# Shaping a minibinder against the tag-250 Tudor domain

Let us begin with a phenylalanine. It sits on a strand near the start of our target, the Tudor domain of the putative protein tag-250 from Caenorhabditis elegans, and it offers a partner both an aromatic ring to lean on and a backbone to pair with.

Here is the target: MPMSAFPANAIFAAGPTDISLRQLSLDPMPDYMYAKLKDECALPDSQLESSPDFGGFYAAFIDDRWERVQCIRASKIDKQAYCVYLLDVGAFQYVRKEAMRRLNSTSPFKKMLMFKCKIGG

And here is our starting minibinder, 63 residues long: EEYLALSPKLSDEEKFRILKRLMKRNKGKLTFFIVPDEDGDRYAFRSDPGGRIFILRAEPPMQ

Co-folded model of the target and the binder:
């Protein structure tokens, strides 16, 4: 039986059923993860050679940092843009293909740094 | 139980509006306590200096 409550910060909220929290004990992990992701995305081998696959996992440069994302769909307006889901935030964003990179397949980034909550008891 | 939920009279949308306001005021430092229940579910509770308590139901992490 888990013994203890643990603290978490609300980091994103899009609606009553779409609230993201991050456990405080993970606070150093985002900095480490983002630093490692930045280094990996700087490597030439991370460049996309073709359009991202829908459902695939990538890095995307958003708001001055690289984020782990899942590619959801192509934009109907801009053929070079894609709707992506920010795995560590719980948000959707459009990003251009040029701002996307491959993730290392052996990456330690398989774990999300947030969890979803909804209002209700 | 020390904590009180927001009034049952408030709709989920009204509770969400209050949550958003508090998140803005606290610049993303709105802390909750995650407490497991007997059924294996998890709840997020917040003690607010104004005495308000949110109850959020936590879902398993994706993937």
């Amino acid at each position: 039986m888990p013994m203890s409550a643990f603290p978490a910060n609300a980091i994103f909220a899009a609606g009553p059923t779409d609230i993201s929290l991050r456990q405080l004990s993970l606070d150093p992990m985002p900095d480490y993860m983002y630093a490692k992701l930045k280094d990996e995305c700087a490597l030439p081998d991370s460049q996309l050679e073709s359009s991202p696959d829908f459902g695939g996992f990538y890095a995307a440069f958003i708001d001055d940092r690289w984020e782990r994302v899942q590619c959801i769909r192509a934009s109907k307006i801009d053929k070079q843009a894609y709707c992506v889901y920010l795995l560590d935030v719980g948000a959707f964003q459009y990003v251009r293909k040029e701002a996307m990179r491959r993730l290392n397949s052996t990456s330690p980034f398989k774990k999300m740094l947030m969890f979803k909550c909804k209002i209700g008891g | 139980e020390e904590y009180l939920a927001l009034s049952p009279k408030l709709s989920d949308e009204e509770k969400f509006r209050i949550l958003k306001r508090l998140m803005k005021r606290n610049k993303g430092k709105l802390t909750f306590f995650i407490v497991p229940d007997e059924d294996g579910d998890r709840y997020a509770f917040r003690s607010d200096p104004g005495g308000r308590i949110f109850i959020l139901r936590a879902e398993p992490p994706m993937q």

Every structure and binding outcome here comes from computation, not from experiment.

That phenylalanine is target F6. The binder's first strand runs alongside it, the third strand pairs with the target from K116 to G120, and the first helix covers target A10 to P16, along with I19 and I119. Each trial alters the best design so far, which we will call the parent.

## Trial 1: L30N, I34L and A58E

We build the L30N, I34L and A58E variant from the starting design, and it is predicted to be neither stronger nor weaker. In the parent, loop residue L30 shares a backbone hydrogen bond with target A10. Binder I34, on the first strand, pairs with target F6 and rests against F6, A8 and F115, while A58, on the third strand, also meets target F115. The variant cannot be placed reliably, so we cannot see how these contacts fare. We keep the parent.

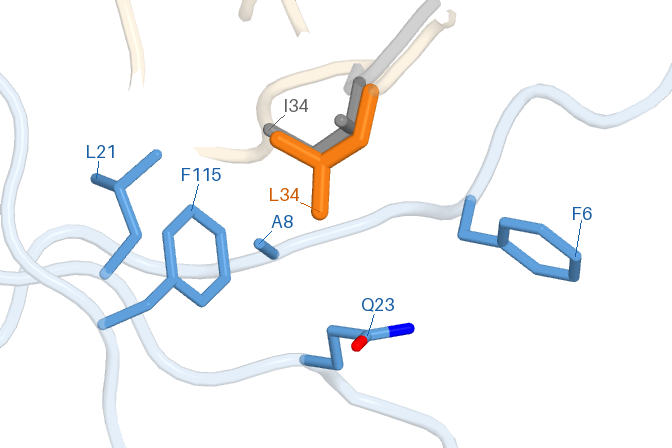
I34L near target F6, A8 and F115, with the old side chain gray, the new one orange and the target's residues blue. Only one of the repeated predictions is pictured each time, with dashes for its possible hydrogen bonds; the text counts only contacts that most of the models share.

## Trial 2: F33L, Y43V and R57S

For F33L, Y43V and R57S, the predicted change in binding is probably a decrease. Binder F33 lies against target P7, binder R57 pairs with the backbone of target K118, and Y43, on the second strand, has no lasting target contact. Smaller side chains might leave the binder's sheet less well supported, but without a dependable model of the variant, that is a guess. The parent stays.

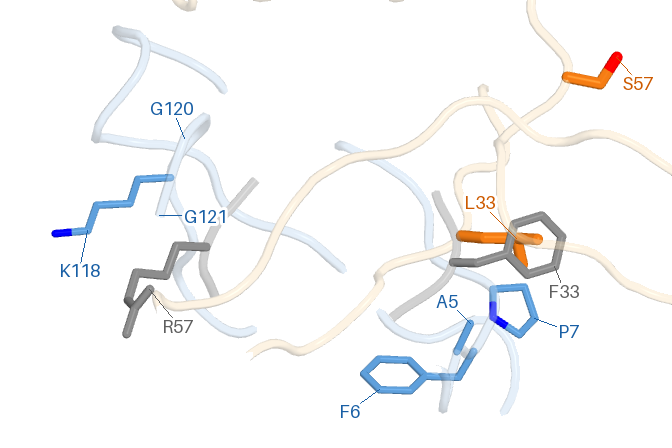
F33L and R57S, with target residues including P7 and K118.

## Trial 3: M62V

Under M62V, predicted affinity goes down. Binder M62 sits in the closing loop and reaches target Y85 and M112. Methionine is long and flexible, so the short, branched valine may fit that surface poorly, although its placement is uncertain. We keep methionine.

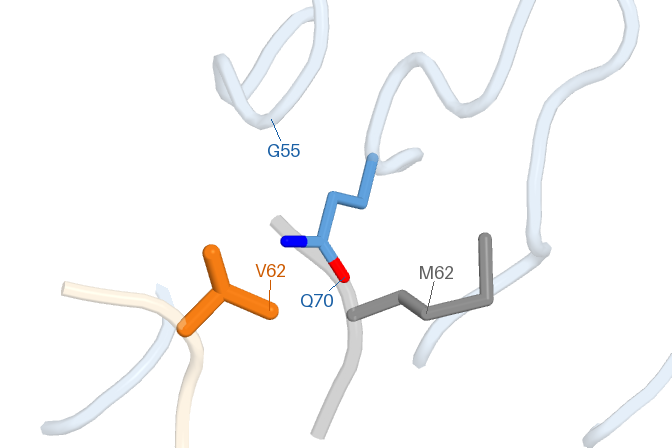
M62V with target G55 and Q70, the old binder laid onto the new pose.

## Trial 4: K29R and M62P

Together, K29R and M62P are predicted to leave the stability of the complex unchanged. At loop position 29, arginine grazes target N9 just as lysine does. Binder P62 keeps target M112 but gives up Y85. Elsewhere, binder V35 gains target A5 and binder R42 gains target M1 and F6, while binder M23 loses target F12. Methionine is therefore replaceable at 62, at least in this pairing, but neither substitution goes forward.

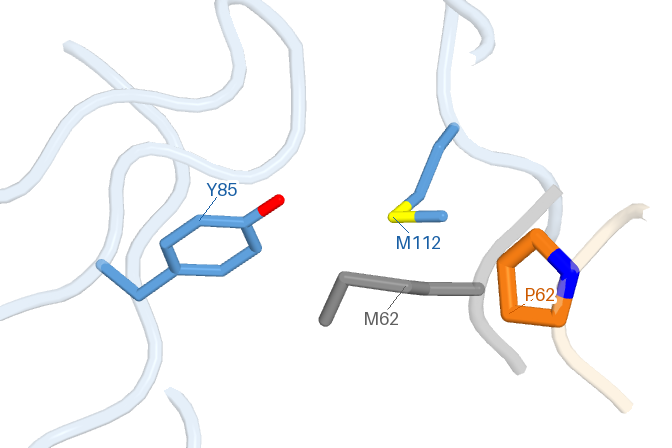
M62P beside target Y85 and M112.

## Trial 5: Y43V and M62V

Following Y43V and M62V, the binder is expected to bind more weakly. In the parent, Y43 has no steady hold on the target, whereas M62 touches target Y85 and M112. We have no trustworthy view of the new complex. Since M62V is unfavorable alone, we need not blame Y43V to account for the loss. Both are set aside.

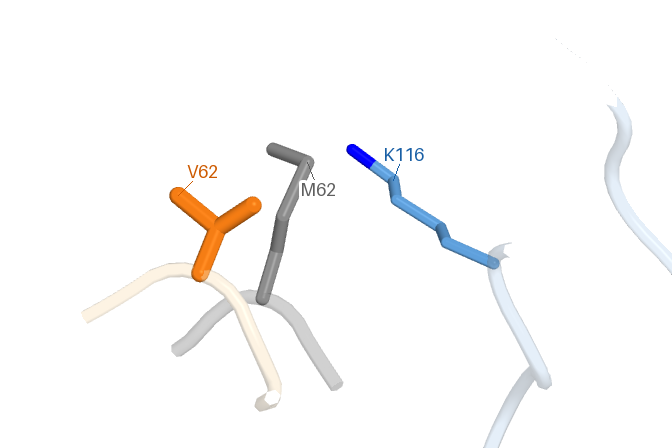
M62V with target K116, the old binder superimposed on the new pose.

## Trial 6: K15R and F33Y

The K15R and F33Y variant is modelled as neither a stronger nor a weaker binder than its parent. On the helix, R15 lies against target I119 as lysine does. Binder Y33 keeps target P7 and adds F6. However, hydrogen bonds from binder K20 to target A13 and from binder I55 to target G120 disappear, and binder R57 comes near the similarly charged target K118. Gains and losses may cancel, and the parent stands.

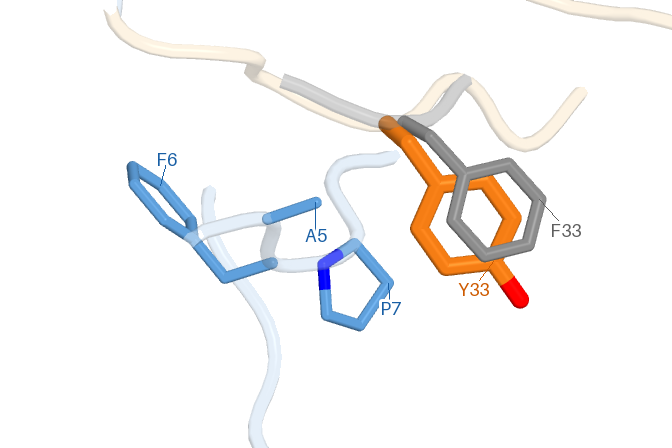
F33Y with target A5, F6 and P7, the old binder laid onto the new pose.

## Trial 7: L30H

For L30H, no change in binding is predicted. This loop position holds target A10 through its backbone, which histidine could do as well as leucine. The new geometry is unresolved, but that reading also fits the asparagine in trial 1. We retain leucine.

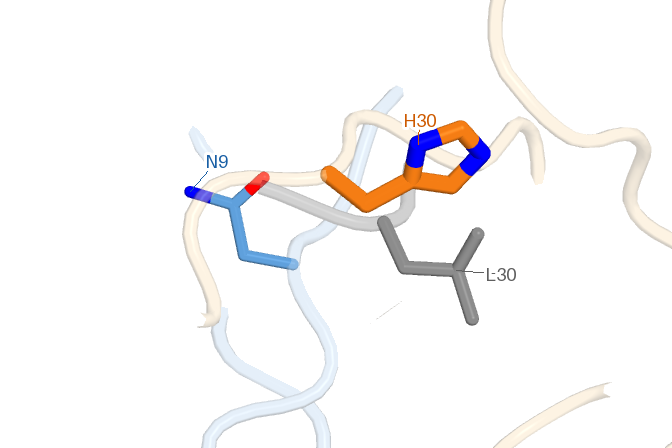
L30H beside target N9.

## Trial 8: I34V

Under I34V, predicted affinity goes up. Valine keeps the backbone hydrogen bond and the packing with target F6, but drops isoleucine's contacts with target A8 and F115. Why would less contact help? Both side chains branch near the backbone and suit a strand, and valine, a carbon smaller, may let the paired strands settle more comfortably. The contacts alone do not establish that. This variant becomes the parent.

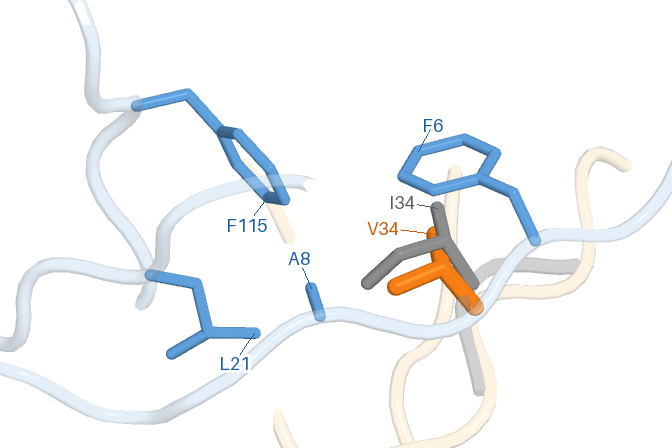
I34V among target F6, A8, L21 and F115.

## Trial 9: D12P and V34I

D12P with V34I leaves the computed stability of the complex about where it is. Binder I34 regains target A8 and F115. On the helix, D12 rests on target I119, whereas P12 only brushes I119 and P16. Given trial 8, we might expect isoleucine to cost something. Proline may offset it, or valine's advantage may depend on its surroundings. The parent keeps D12 and V34.

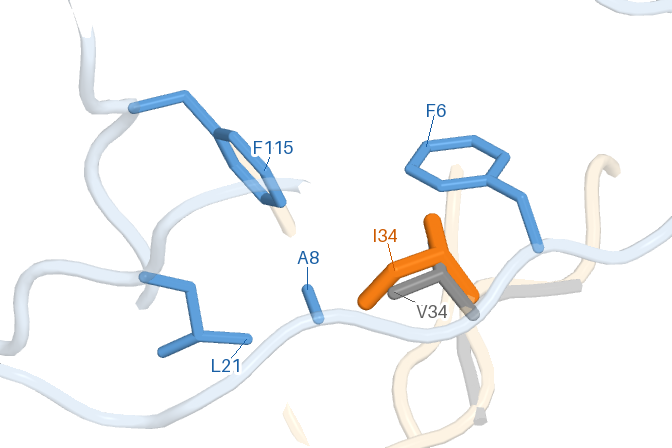
V34I among target F6, A8, L21 and F115.

## Trial 10: D12F and R42F

Following D12F and R42F, the binder is predicted to bind about as strongly as before. Binder F12 merely skims the target around I119, where aspartate makes firmer contact. On the second strand, F42 settles against target M1 and F6, where arginine only grazes F6 and F115. Meanwhile, binder F32 and L56 both lose target L21. The added rings seem to redistribute the packing without improving it, and we take neither.

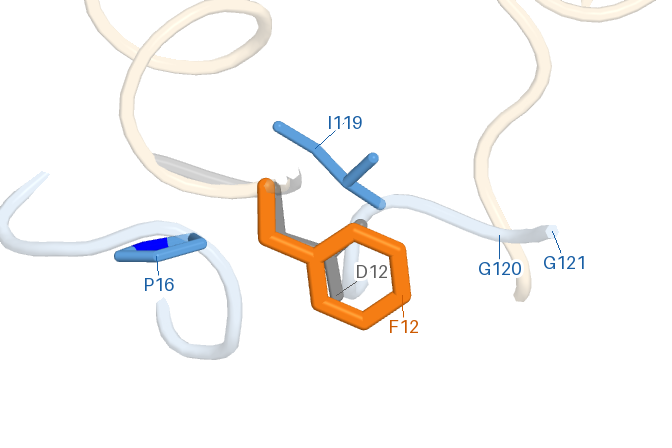
D12F near target P16, I119, G120 and G121.

## Trial 11: T31P

Built from the same parent, the T31P variant is computed to be neither stronger nor weaker. On the first strand, T31 touches target P7 and hydrogen bonds to N9, while proline only lightly meets target A8 and N9. Binder K20 also lets go of target A13. The contacts do not explain why these losses cost so little. Threonine stays.

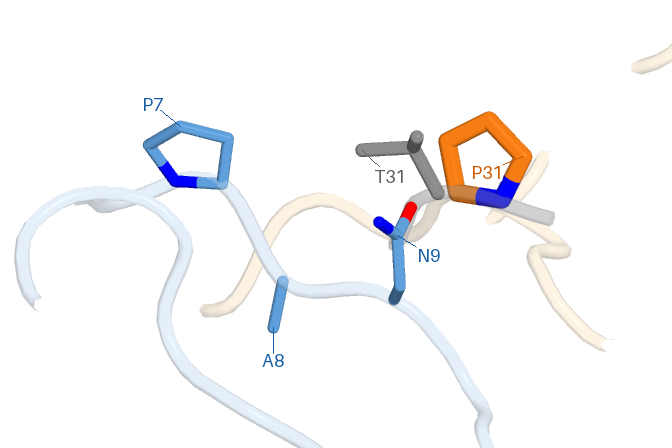
T31P beside target P7, A8 and N9.

## Trial 12: K15R and P36E

For K15R and P36E, the predicted change in binding is an increase. Binder R15 keeps the contact with target I119. On the first strand, P36 simply rests on target M3 and S4, but E36 forms a backbone hydrogen bond with S4. Binder R42 also gains target F6, and binder L56 gains target K118.

Glutamate has the backbone amide hydrogen that proline lacks, so extended strand pairing is a plausible explanation. Neither substitution is tested alone, however, so the credit goes to the pair. Both enter the parent.

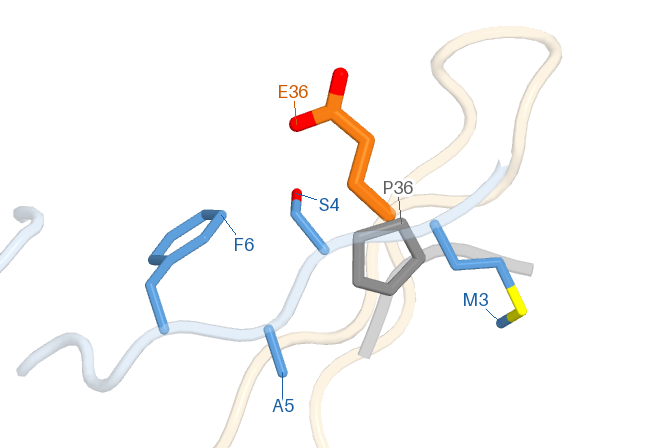
P36E alongside target M3, S4, A5 and F6.

## Trial 13: D12P, D41N and I53L

D12P, D41N and I53L are predicted to stabilize the complex slightly. Binder P12 exchanges aspartate's packing on target I119 for a glancing touch of I119 and P16. Positions 41 and 53, on the second and third strands, have no persistent target contact before or after. Removing negative charge or adjusting the binder's own fold might help, but the interface offers no clear cause. All three are carried forward.

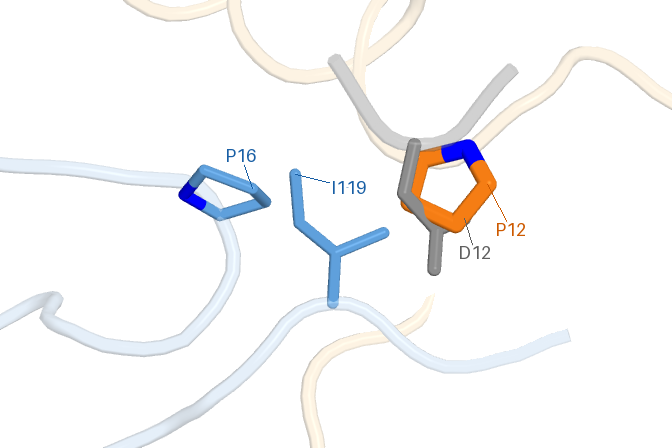
D12P near target P16 and I119.

## Trial 14: R57W and A58I

Following R57W and A58I, the binder is expected to bind far more weakly. These third-strand neighbors lie close to the target, with R57 paired to the backbone of target K118 and A58 tucked against target F115. Bulky replacements might crowd that pairing, though the variant has no reliable pose and we cannot separate their effects. We keep the parent.

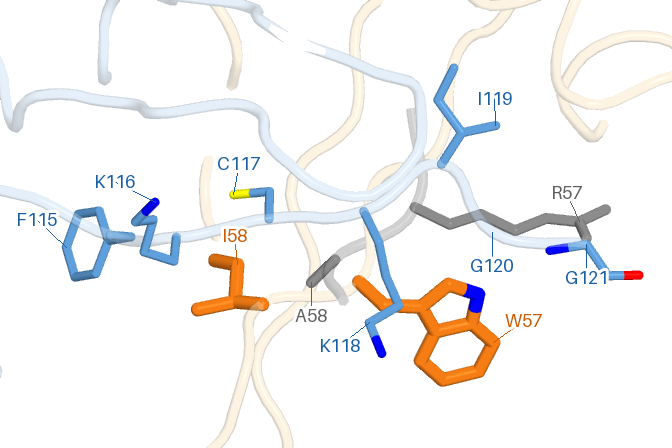
R57W and A58I along target F115 to G121.

## Trial 15: R15K, V34I and E36P

The variant with R15K, V34I and E36P is predicted to be much the weaker binder. Binder K15 still meets target I119, and I34 adds target A8 to the F6 and F115 that valine touches in this parent. Binder P36 rests on target M3, but the backbone bond to S4 is gone. Binder K20 also loses its bond to target A13, and binder R42 leaves target F6. This fits the strand-pairing idea from trial 12 without isolating it. The parent is retained.

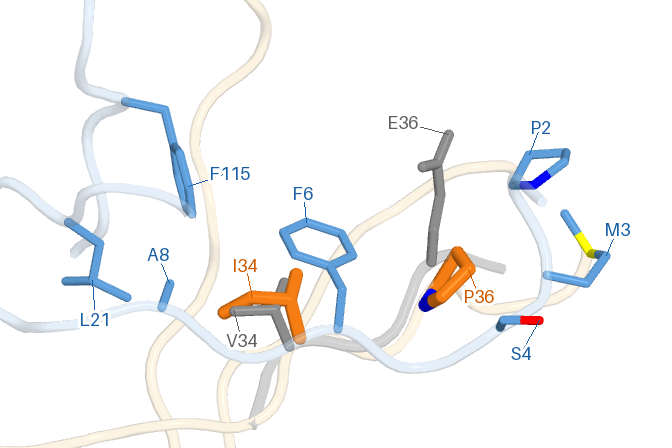
V34I and E36P with target residues including M3, S4, F6 and A8.

## Trial 16: I55T

For I55T, the computed change in binding is a decrease. Either residue on the third strand makes the backbone hydrogen bond with target G120. Elsewhere, binder E36 and E38 pick up target M3, while binder K20 loses its bond to target A13. Since neither side chain at 55 packs against the target, we might infer that isoleucine supports the binder's own fold better than the smaller, polar threonine. We keep isoleucine.

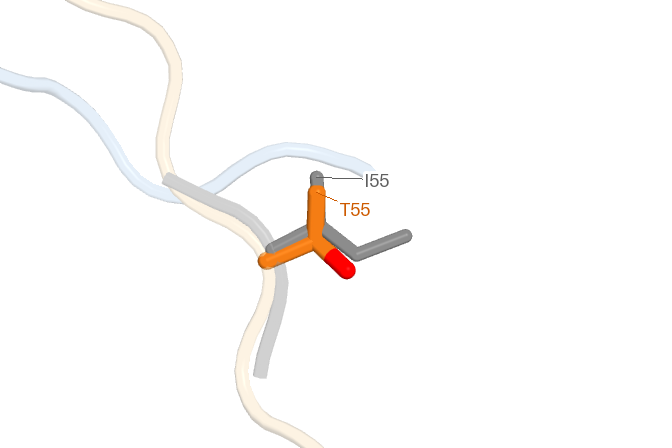
I55T, with no target residue near enough to be drawn.

## What this target wants

The best design overall comes from trial 13 and carries D12P, K15R, I34V, P36E, D41N and I53L. It is predicted to bind far better than the start, with moderate confidence in the modelled interface.

Here is its sequence: EEYLALSPKLSPEERFRILKRLMKRNKGKLTFFVVEDEDGNRYAFRSDPGGRLFILRAEPPMQ

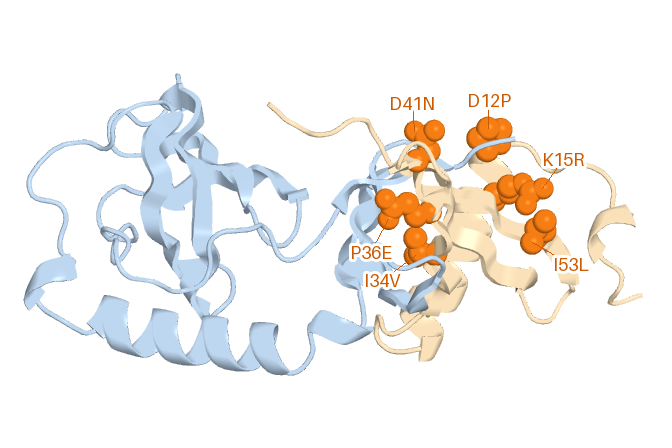
The whole final complex, with the target pale blue, the binder pale orange and side chains that differ from the start as orange spheres.

The predictions favor a binder that pairs with the target's backbone on both sides of the site. Binder L30, F32, V34 and E36 follow target A10, A8, F6 and S4, while binder I55, R57 and E59 follow target G120, K118 and K116. Hydrophobic side chains complete the interface: F16, L19 and M23 on the helix, F32 against target L21, and L56 against target I19 and its neighbors.

Beside target F6, the predictions lean toward compact valine at 34. They favor a residue able to continue the strand at 36, here glutamate, accompanied by arginine at 15. They also favor keeping hydrophobic isoleucine at 55, arginine and small alanine at 57 and 58, and methionine over valine at 62. Binder positions 12, 30 and 31 appear more forgiving. The changes they warn against are threonine at 55, valine at 62, bulky hydrophobic residues at 57 and 58 together, and a joint return to K15, I34 and P36.